Reading a minibinder interface on S-adenosylmethionine decarboxylase proenzyme

A broad face of β-strands, bordered by loops and a short stretch of helix, forms the surface of S-adenosylmethionine decarboxylase proenzyme that this 75-residue minibinder covers. The binder meets it mainly with its first strand, its helix and several loops.

Target sequence: MQAKIWNHSEWIKETQSKKLRQFFDEVLDKCGFHILDVTEHHFKPQGYTCLYLLSESHFAIHTFPEYGKSYIELSSCNMEYYKRFIELIKDL

Starting binder sequence: GRGRDRGREKRYALKVELEPIGEGPFAHRLTVIALDRDGNPVLTLTLDVRDAKTPVQAFARAAELQKRAIEVLNQ

Predicted structure:
Amino acid sequence: MQAKIWNHSEWIKETQSKKLRQFFDEVLDKCGFHILDVTEHHFKPQGYTCLYLLSESHFAIHTFPEYGKSYIELSSCNMEYYKRFIELIKDL
Amino acid sequence: GRGRDRGREKRYALKVELEPIGEGPFAHRLTVIALDRDGNPVLTLTLDVRDAKTPVQAFARAAELQKRAIEVLNQ
């Protein structure tokens, strides 16, 4: 049986890494995702990337403060958690 | 070294997509796309991952490749 994978990505307006981490750490937990690893990169003179390895998914944040926007992407084989994620972020 | 603070130094968003390829429950095509600030793809790499047997293995492969791509592309 082949697993199905859902992919989502979008540009968002928030660029502050601390606010993004606080928000998405809570969102991922509320959806039911289990965070296995978090890798952060802070770039000079500015910019931040955060990579999350989840037990059934991958999530990433890339900030571009110089352009006033950030990019997020989620890939998951868990349809229930994926749908919860989409619902929780629709008001960003 | 070269001057690292020249005005054309760019960082890329790294979009990762996984698509099942039908050879096993978690065999997948892993696509990594570097996007410029306007969302245009500037580099696309595709890899078939045939040895993943679990969800964790599949997504760990994606995370590992994305980490490597950041080190090469975004310095």
């Amino acid at each position: 049986m082949q697993a199905k994978i859902w992919n989502h990505s979008e540009w968002i307006k928030e660029t502050q890494s601390k606010k993004l981490r606080q928000f998405f750490d809570e969102v991922l937990d509320k959806c039911g995702f289990h965070i296995l690893d978090v890798t952060e990169h802070h770039f000079k003179p500015q910019g931040y990337t955060c990579l999350y390895l989840l037990s059934e998914s991958h999530f990433a944040i890339h900030t571009f403060p110089e352009y006033g926007k950030s990019y997020i992407e989620l890939s998951s084989c868990n349809m229930e958690y994926y749908k919860r994620f989409i619902e929780l972020i629709k008001d960003l | 070294g070269r001057g690292r603070d020249r005005g054309r130094e760019k960082r890329y968003a790294l979009k990762v997509e996984l698509e099942p390829i039908g050879e096993g429950p978690f065999a997948h095509r892993l696509t990594v796309i570097a996007l410029d600030r306007d969302g245009n793809p500037v580099l696309t790499l595709t890899l078939d991952v045939r040895d993943a047997k679990t969800p964790v293995q599949a997504f760990a492969r994606a995370a590992e490749l994305q980490k490597r791509a950041i080190e090469v592309l975004n310095q």

All structures and outcomes here are computed, so the rankings reflect predictions and not measured affinities. Each mutant is compared with the parent sequence, meaning the best design up to that point.

1. Problem: Ala62, in the binder's helix, grazes the target's His58. What does Ala62Ser do? Solution: The mutant ranks lower and is set aside. Serine also only grazes His58, and its hydroxyl finds no partner on the target. Elsewhere, binder residues Arg11, Pro25 and Gln66 lose hydrogen bonds to the target's Thr63, Gln2 and Glu73, respectively. The local contacts do not explain these wider changes.

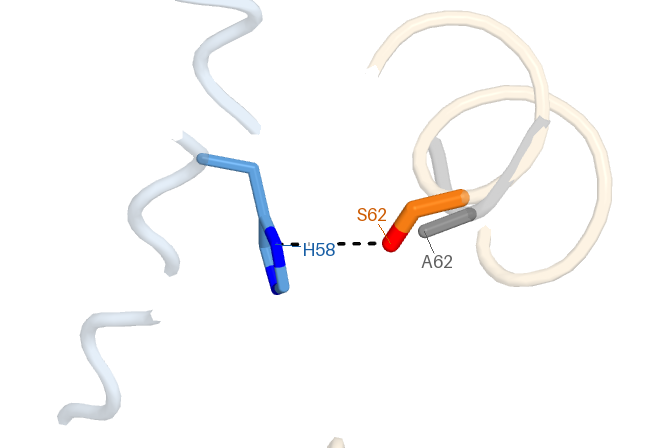
Ala62Ser beside the target's His58, with the old side chain gray, the new one orange and the target's residues blue. Throughout, dashed lines are the polar contacts of just the one model drawn; the text follows the consensus of the predictions, so the two can differ.

2. Problem: Both Phe59Asn and Asn74Met lie in the binder's helix. How do they fare together? Solution: The pair is predicted to bind far worse, and the binder can no longer be placed reliably. In the parent sequence, Phe59 rests against the target's Glu56, Ser57, His58, Ser75, Ser76 and Cys77, whereas Asn74 merely brushes the target's Phe43. Exchanging that ring for a small polar amide is the likelier cause, though the substitutions are not separated.

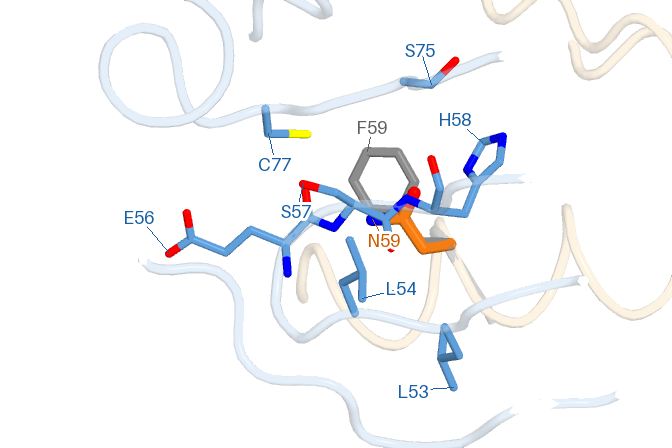
Phe59Asn among target residues including Glu56, Ser57, His58 and Cys77.

3. Problem: A binder loop passes close to the target's Trp11. What is the effect of Gly39Val there? Solution: It is computed to be unfavorable. Glycine touches Trp11 lightly, valine makes no lasting target contact, and the binder's Gly22 and Pro25 lose backbone hydrogen bonds to the target's Gln2. A branched residue may restrict a loop shape that glycine allows.

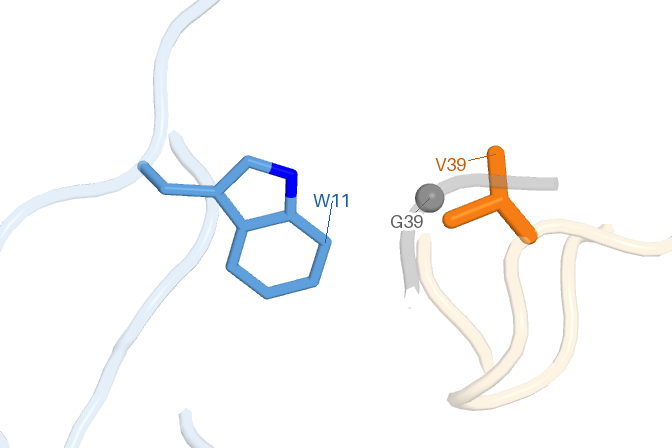
Gly39Val near the target's Trp11.

4. Problem: What happens with Val16Tyr, in the binder's first strand? Solution: This mutant ranks far lower. Valine lies against the target's Glu73 and makes a backbone hydrogen bond to its Ser75. With tyrosine, no dependable model of the complex emerges, so it is only an inference that the ring is too bulky.

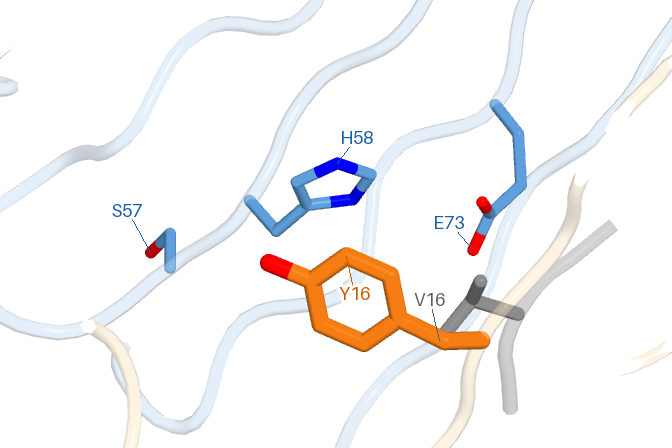
Val16Tyr with the target's Ser57, His58 and Glu73.

5. Problem: Tyr12Trp enlarges an aromatic side chain in a binder loop. Does the ranking move? Solution: It is essentially unchanged, and the parent sequence stays. Either ring only skims the target's His62 and Phe64, which suggests that it contributes little. A backbone hydrogen bond between the binder's Val56 and the target's Ser55 disappears at no evident cost.

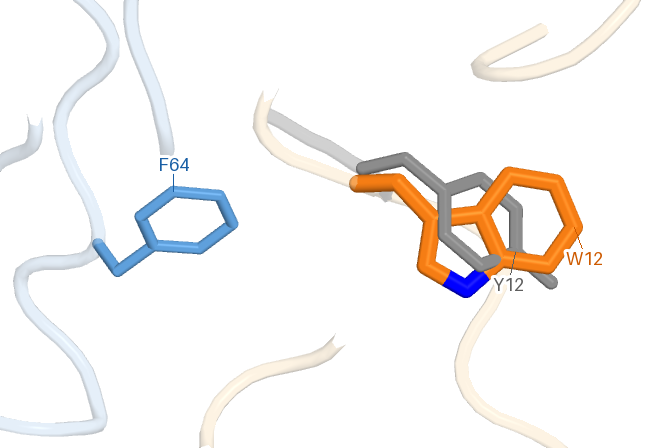
Tyr12Trp next to the target's Phe64.

6. Problem: How does Ala63Ile, in the binder's helix, compare with the parent sequence? Solution: It is predicted to bind far better and is carried forward. Alanine scarcely reaches the target's Leu51 and His58, while isoleucine settles against both and adds Leu53. The larger hydrophobic side chain probably fills a gap above these strands. That appears to outweigh the loss of backbone hydrogen bonds from the binder's Val16 and Val56, and of contact between its Phe59 and the target's Cys77.

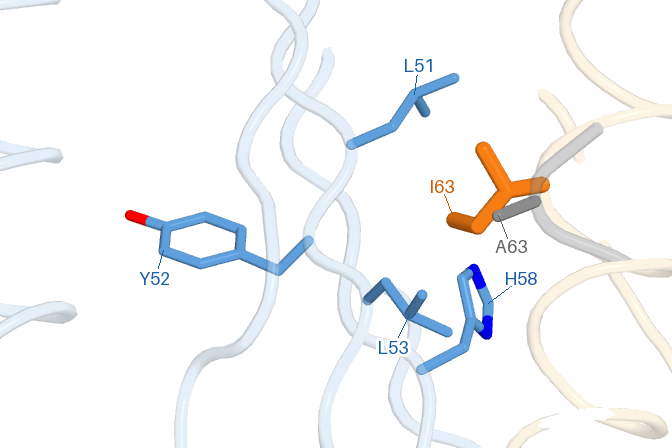
Ala63Ile with the target's Leu51, Tyr52, Leu53 and His58.

7. Problem: What follows from Pro55Ala, in the same helix? Solution: The substitution is expected to hurt greatly. Proline sits against the target's loop residues Glu56 and Cys77, and the mutant has no convincing bound position. The rigid proline ring may both supply packing and hold the local backbone in shape.

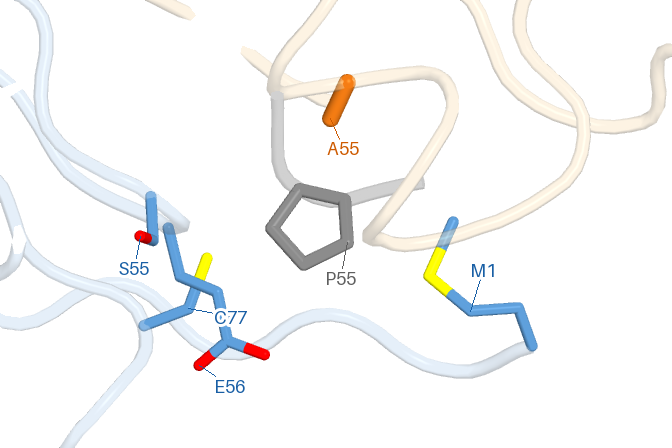
Pro55Ala with the target's Met1, Ser55, Glu56 and Cys77.

8. Problem: Glu9Asp shortens an acid in a binder loop, and Leu35Lys puts a charge on the binder's second strand. What results? Solution: The mutant ranks far lower, and its placement is uncertain. Glu9 hydrogen-bonds to the target's His41 and Lys44 backbone and leans on its Phe43, while Leu35 meets the target's Tyr71. Aspartate may fall short of those partners, and lysine may suit the aromatic contact less than leucine does. Either or both could be responsible.

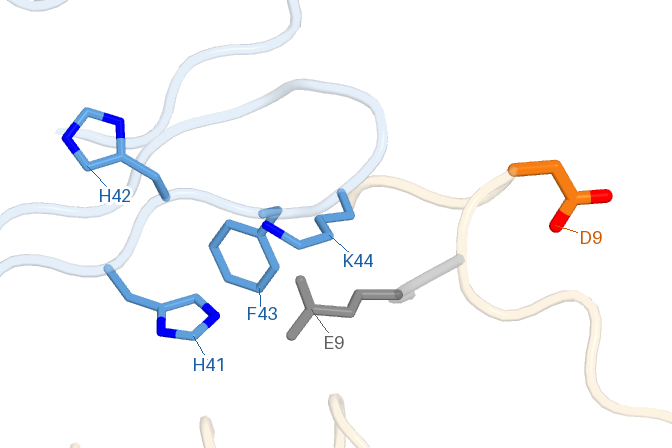
Glu9Asp, laid onto the earlier design's pose, with the target's His41, His42, Phe43 and Lys44.

9. Problem: What comes of adding aromatic rings to the binder's first strand and helix, through Ala13Phe and Pro55Tyr? Solution: The combination is computed to be strongly unfavorable. Phe13 keeps alanine's contacts with the target's Trp11, Phe64 and Tyr71 and adds His62. Tyr55 keeps the target's Glu56, exchanges Cys77 for Ile5 and hydrogen-bonds to the Ser75 backbone, while the binder's Phe59 leaves the target's Ser76. These contacts do not explain so large a drop, although it echoes the earlier loss of proline.

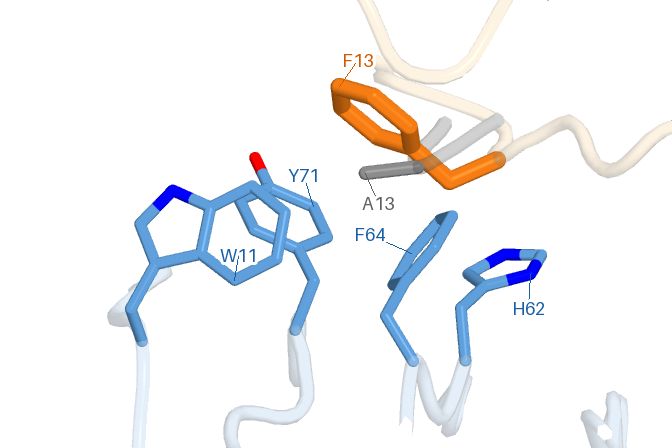
Ala13Phe among the target's Trp11, His62, Phe64 and Tyr71.

10. Problem: Where does Ala13Leu in the binder's strand, paired with Phe59Arg in its helix, rank? Solution: It ranks far lower, with no trustworthy bound arrangement. Leucine may crowd the target's Trp11, Phe64 and Tyr71, where alanine fits. Arginine replaces the ring covering the target's Glu56 to His58, Ser75 and Ser76 with a flexible, charged chain that is probably costly to bury. Their separate effects are unknown.

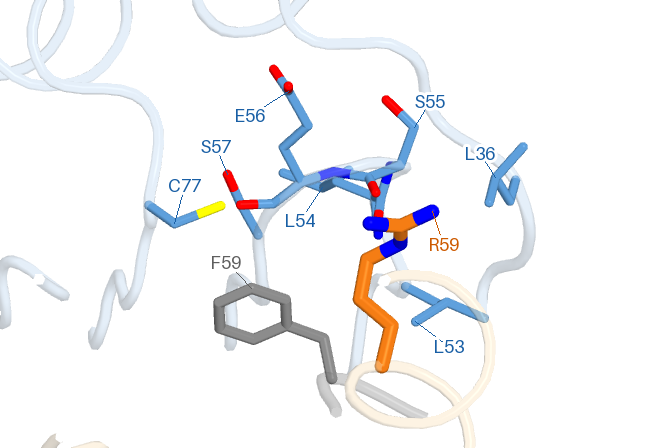
Phe59Arg, laid onto the earlier design's pose, with target residues including Leu53, Glu56, Ser57 and Cys77.

11. Problem: How does Val16Tyr behave when joined by Ala60Ile in the binder's helix? Solution: Binding is predicted to be far worse. Tyr16 retains valine's packing against the target's His58 and Glu73, and hydrogen-bonds to both of them and to Ser75. Ile60, like alanine, meets the target's Leu53. Despite some gains elsewhere, the binder's Ala13 and Gln66 lose packing with the target's Trp11 and His58, respectively. Tyrosine may disturb the surrounding fit, consistent with its result alone, but Ile60 could contribute.

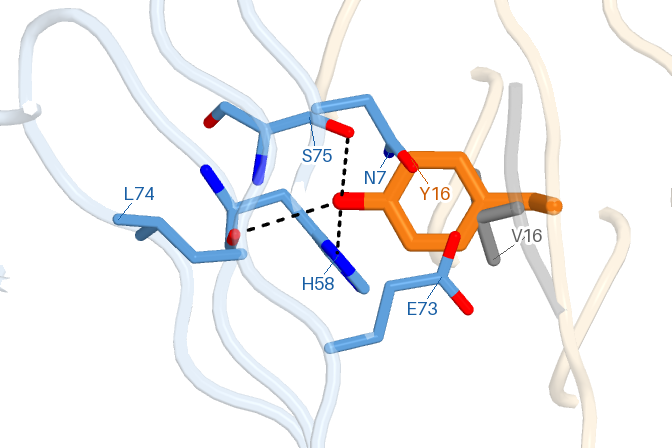
Val16Tyr with the target's Asn7, His58, Glu73, Leu74 and Ser75.

12. Problem: Arg11Val puts a small hydrophobic residue in a binder loop. Is it expected to help or hurt? Solution: It is expected to hurt, by a wide margin. Arginine stretches along the target's Phe43, Gln46, Gly47 and Phe64, hydrogen-bonds to the backbone of Gln46 and Thr63, and forms a salt bridge with Glu66. Valine keeps only Phe43, and the binder's nearby Glu9 also loses contacts. Both length and positive charge seem to matter here.

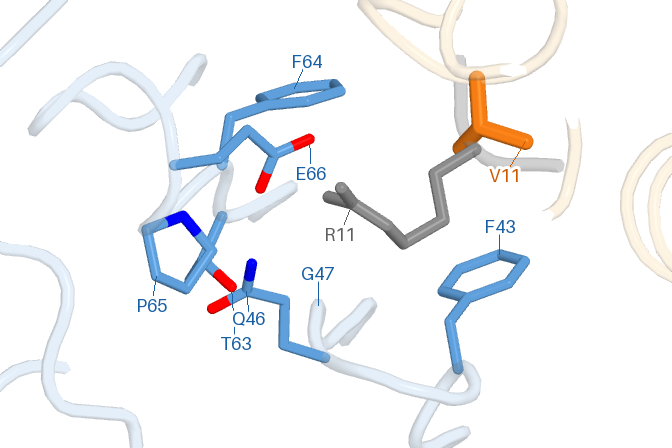
Arg11Val with target residues including Phe43, Gln46, Phe64 and Glu66.

13. Problem: Arg37Lys in a binder loop and Lys67Arg in the helix both preserve charge. What is their joint effect? Solution: They are computed to be highly unfavorable. Lys37 gives up arginine's contact with the target's Tyr67. Arg67 leaves the target's Thr39 for Phe43, Gly47 and Phe64, hydrogen-bonding to the backbone of Tyr48 and Thr63. This is largely the site used by the binder's Arg11, which loses its own bond to Thr63. The binder may have shifted, though neither substitution can be blamed alone.

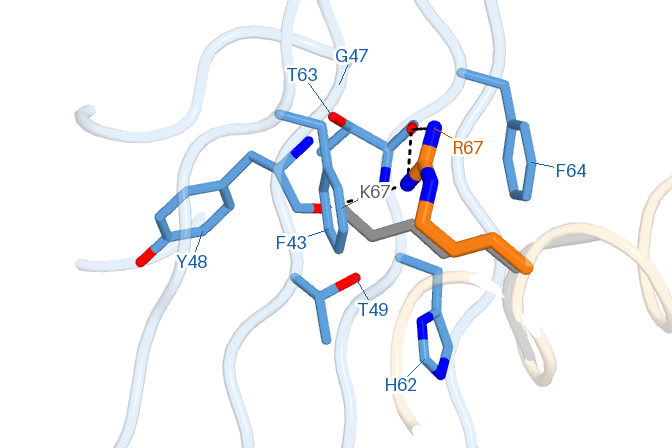
Lys67Arg, with the old binder laid onto the new pose, near target residues including Phe43, Tyr48, Thr63 and Phe64.

14. Problem: What do Ala13Val and Leu14Phe, neighbors in the binder's first strand, do together? Solution: The mutant ranks far lower. Val13 keeps the target's Phe64 and Tyr71 but trades Trp11 for His62, and Phe14 lies against the target's His62 as leucine does. Such modest changes leave the result unexplained, although added bulk might keep the strand from seating closely.

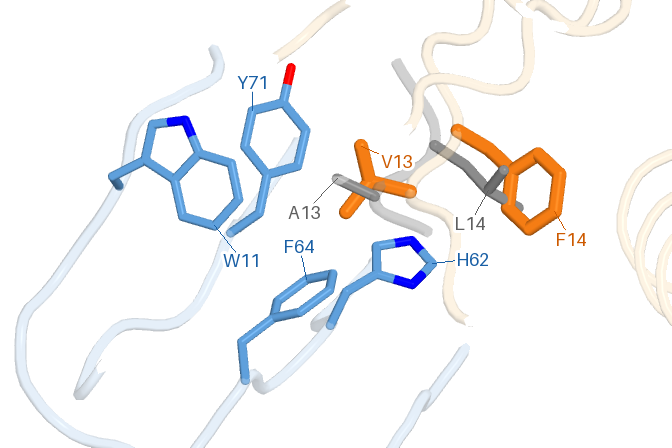
Ala13Val and Leu14Phe with the target's Trp11, His62, Phe64 and Tyr71.

15. Problem: Arg8Glu reverses a charge in a binder loop, and Leu18Tyr adds a ring to the first strand. How does this mutant fare? Solution: It ranks higher and becomes the parent sequence. Arg8 only brushes the target's Lys44 and Pro45, whereas Glu8 rests on Pro45. Tyr18 keeps leucine's contact with the target's Ile5 and extends to Ser75. The binder's His28 and Phe59 also reach Ile5, although its Val16 and Pro55 lose some packing. Closer packing around Ile5 or less repulsion from Lys44 could explain the gain, which belongs to the pair.

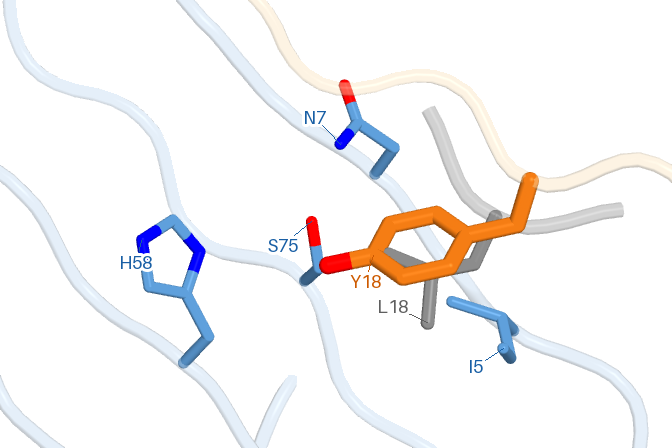
Leu18Tyr with the target's Ile5, Asn7, His58 and Ser75.

16. Problem: What does Phe59Gln do on its own in the binder's helix? Solution: Far worse binding is predicted. Glutamine hydrogen-bonds to the target's His58 and stays against Ser57, but gives up the ring's packing with Ile5, Glu56, His58, Ser75, Ser76 and Cys77. New polar contacts apparently cannot replace that broad cover, in keeping with the mutants carrying asparagine or arginine here.

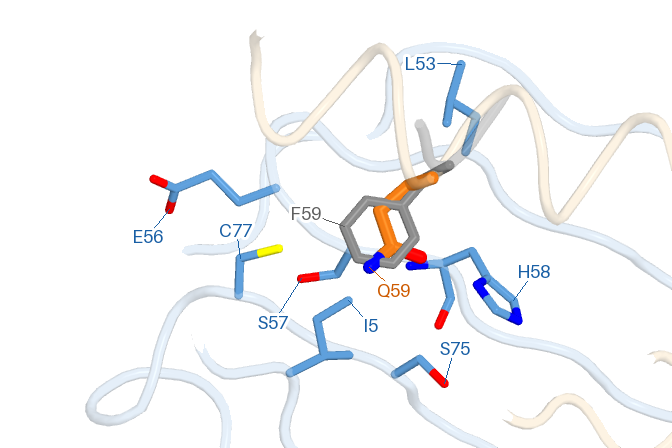
Phe59Gln among target residues including Ile5, Ser57, His58 and Cys77.

17. Problem: Gly24Ala and Arg37Ala both place alanine in binder loops. What is the outcome? Solution: The pair is computed to be favorable, and both are kept. Ala24 loses glycine's backbone hydrogen bond to the target's Gln2 and only skims Met1 and Gln2. Ala37 loses arginine's hydrogen bond to the target's Tyr67, yet still lies against Phe64 and Tyr67 and keeps its backbone bond to Lys69. The contacts do not account for the improvement.

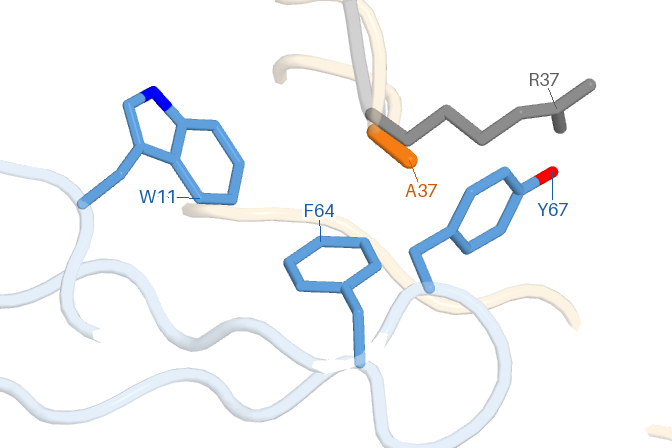
Arg37Ala with the target's Trp11, Phe64 and Tyr67.

The best design overall carries Arg8Glu, Leu18Tyr, Gly24Ala, Arg37Ala and Ala63Ile. It is predicted to bind far better than the starting sequence, and its interface is modelled with confidence.

Final binder sequence: GRGRDRGEEKRYALKVEYEPIGEAPFAHRLTVIALDADGNPVLTLTLDVRDAKTPVQAFARAIELQKRAIEVLNQ

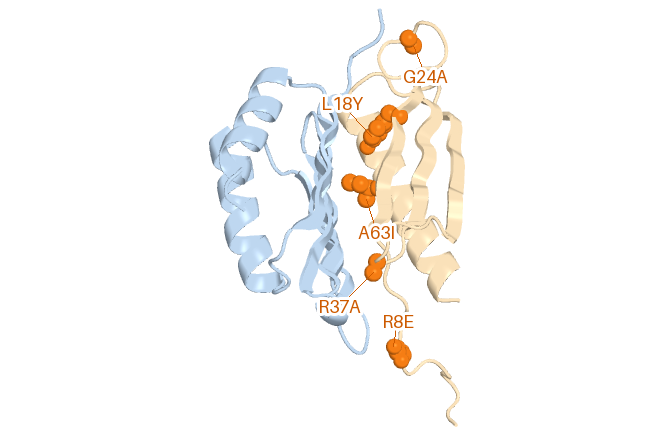
The whole final complex, with the target pale blue, the binder pale orange and the side chains that differ from the start as orange spheres.

The predictions favor a binder helix that lays hydrophobic side chains across the target's strands. The clearest evidence supports the binder's aromatic Phe59 over the target's Glu56 to His58 and Ser75, its Ile63 against the target's Leu51, Leu53 and His58, and its Pro55 beside the target's Glu56. In the binder's loops, they favor a long, positive Arg11 that reaches the target's Glu66, and glycine at position 39.

Along the binder's first strand, valine is preferred to tyrosine at position 16. Every mutant enlarging Ala13 ranks far lower, though each carries another substitution. Tyr18 with Glu8, and Ala24 with Ala37, are supported only as pairs.

The predictions argue against polar or charged residues at binder position 59, serine at 62, replacing Pro55, shortening Arg11 and adding bulk to the strand at 13 or 16. On this surface they favor side chains that fill available space while leaving the surrounding packing in place.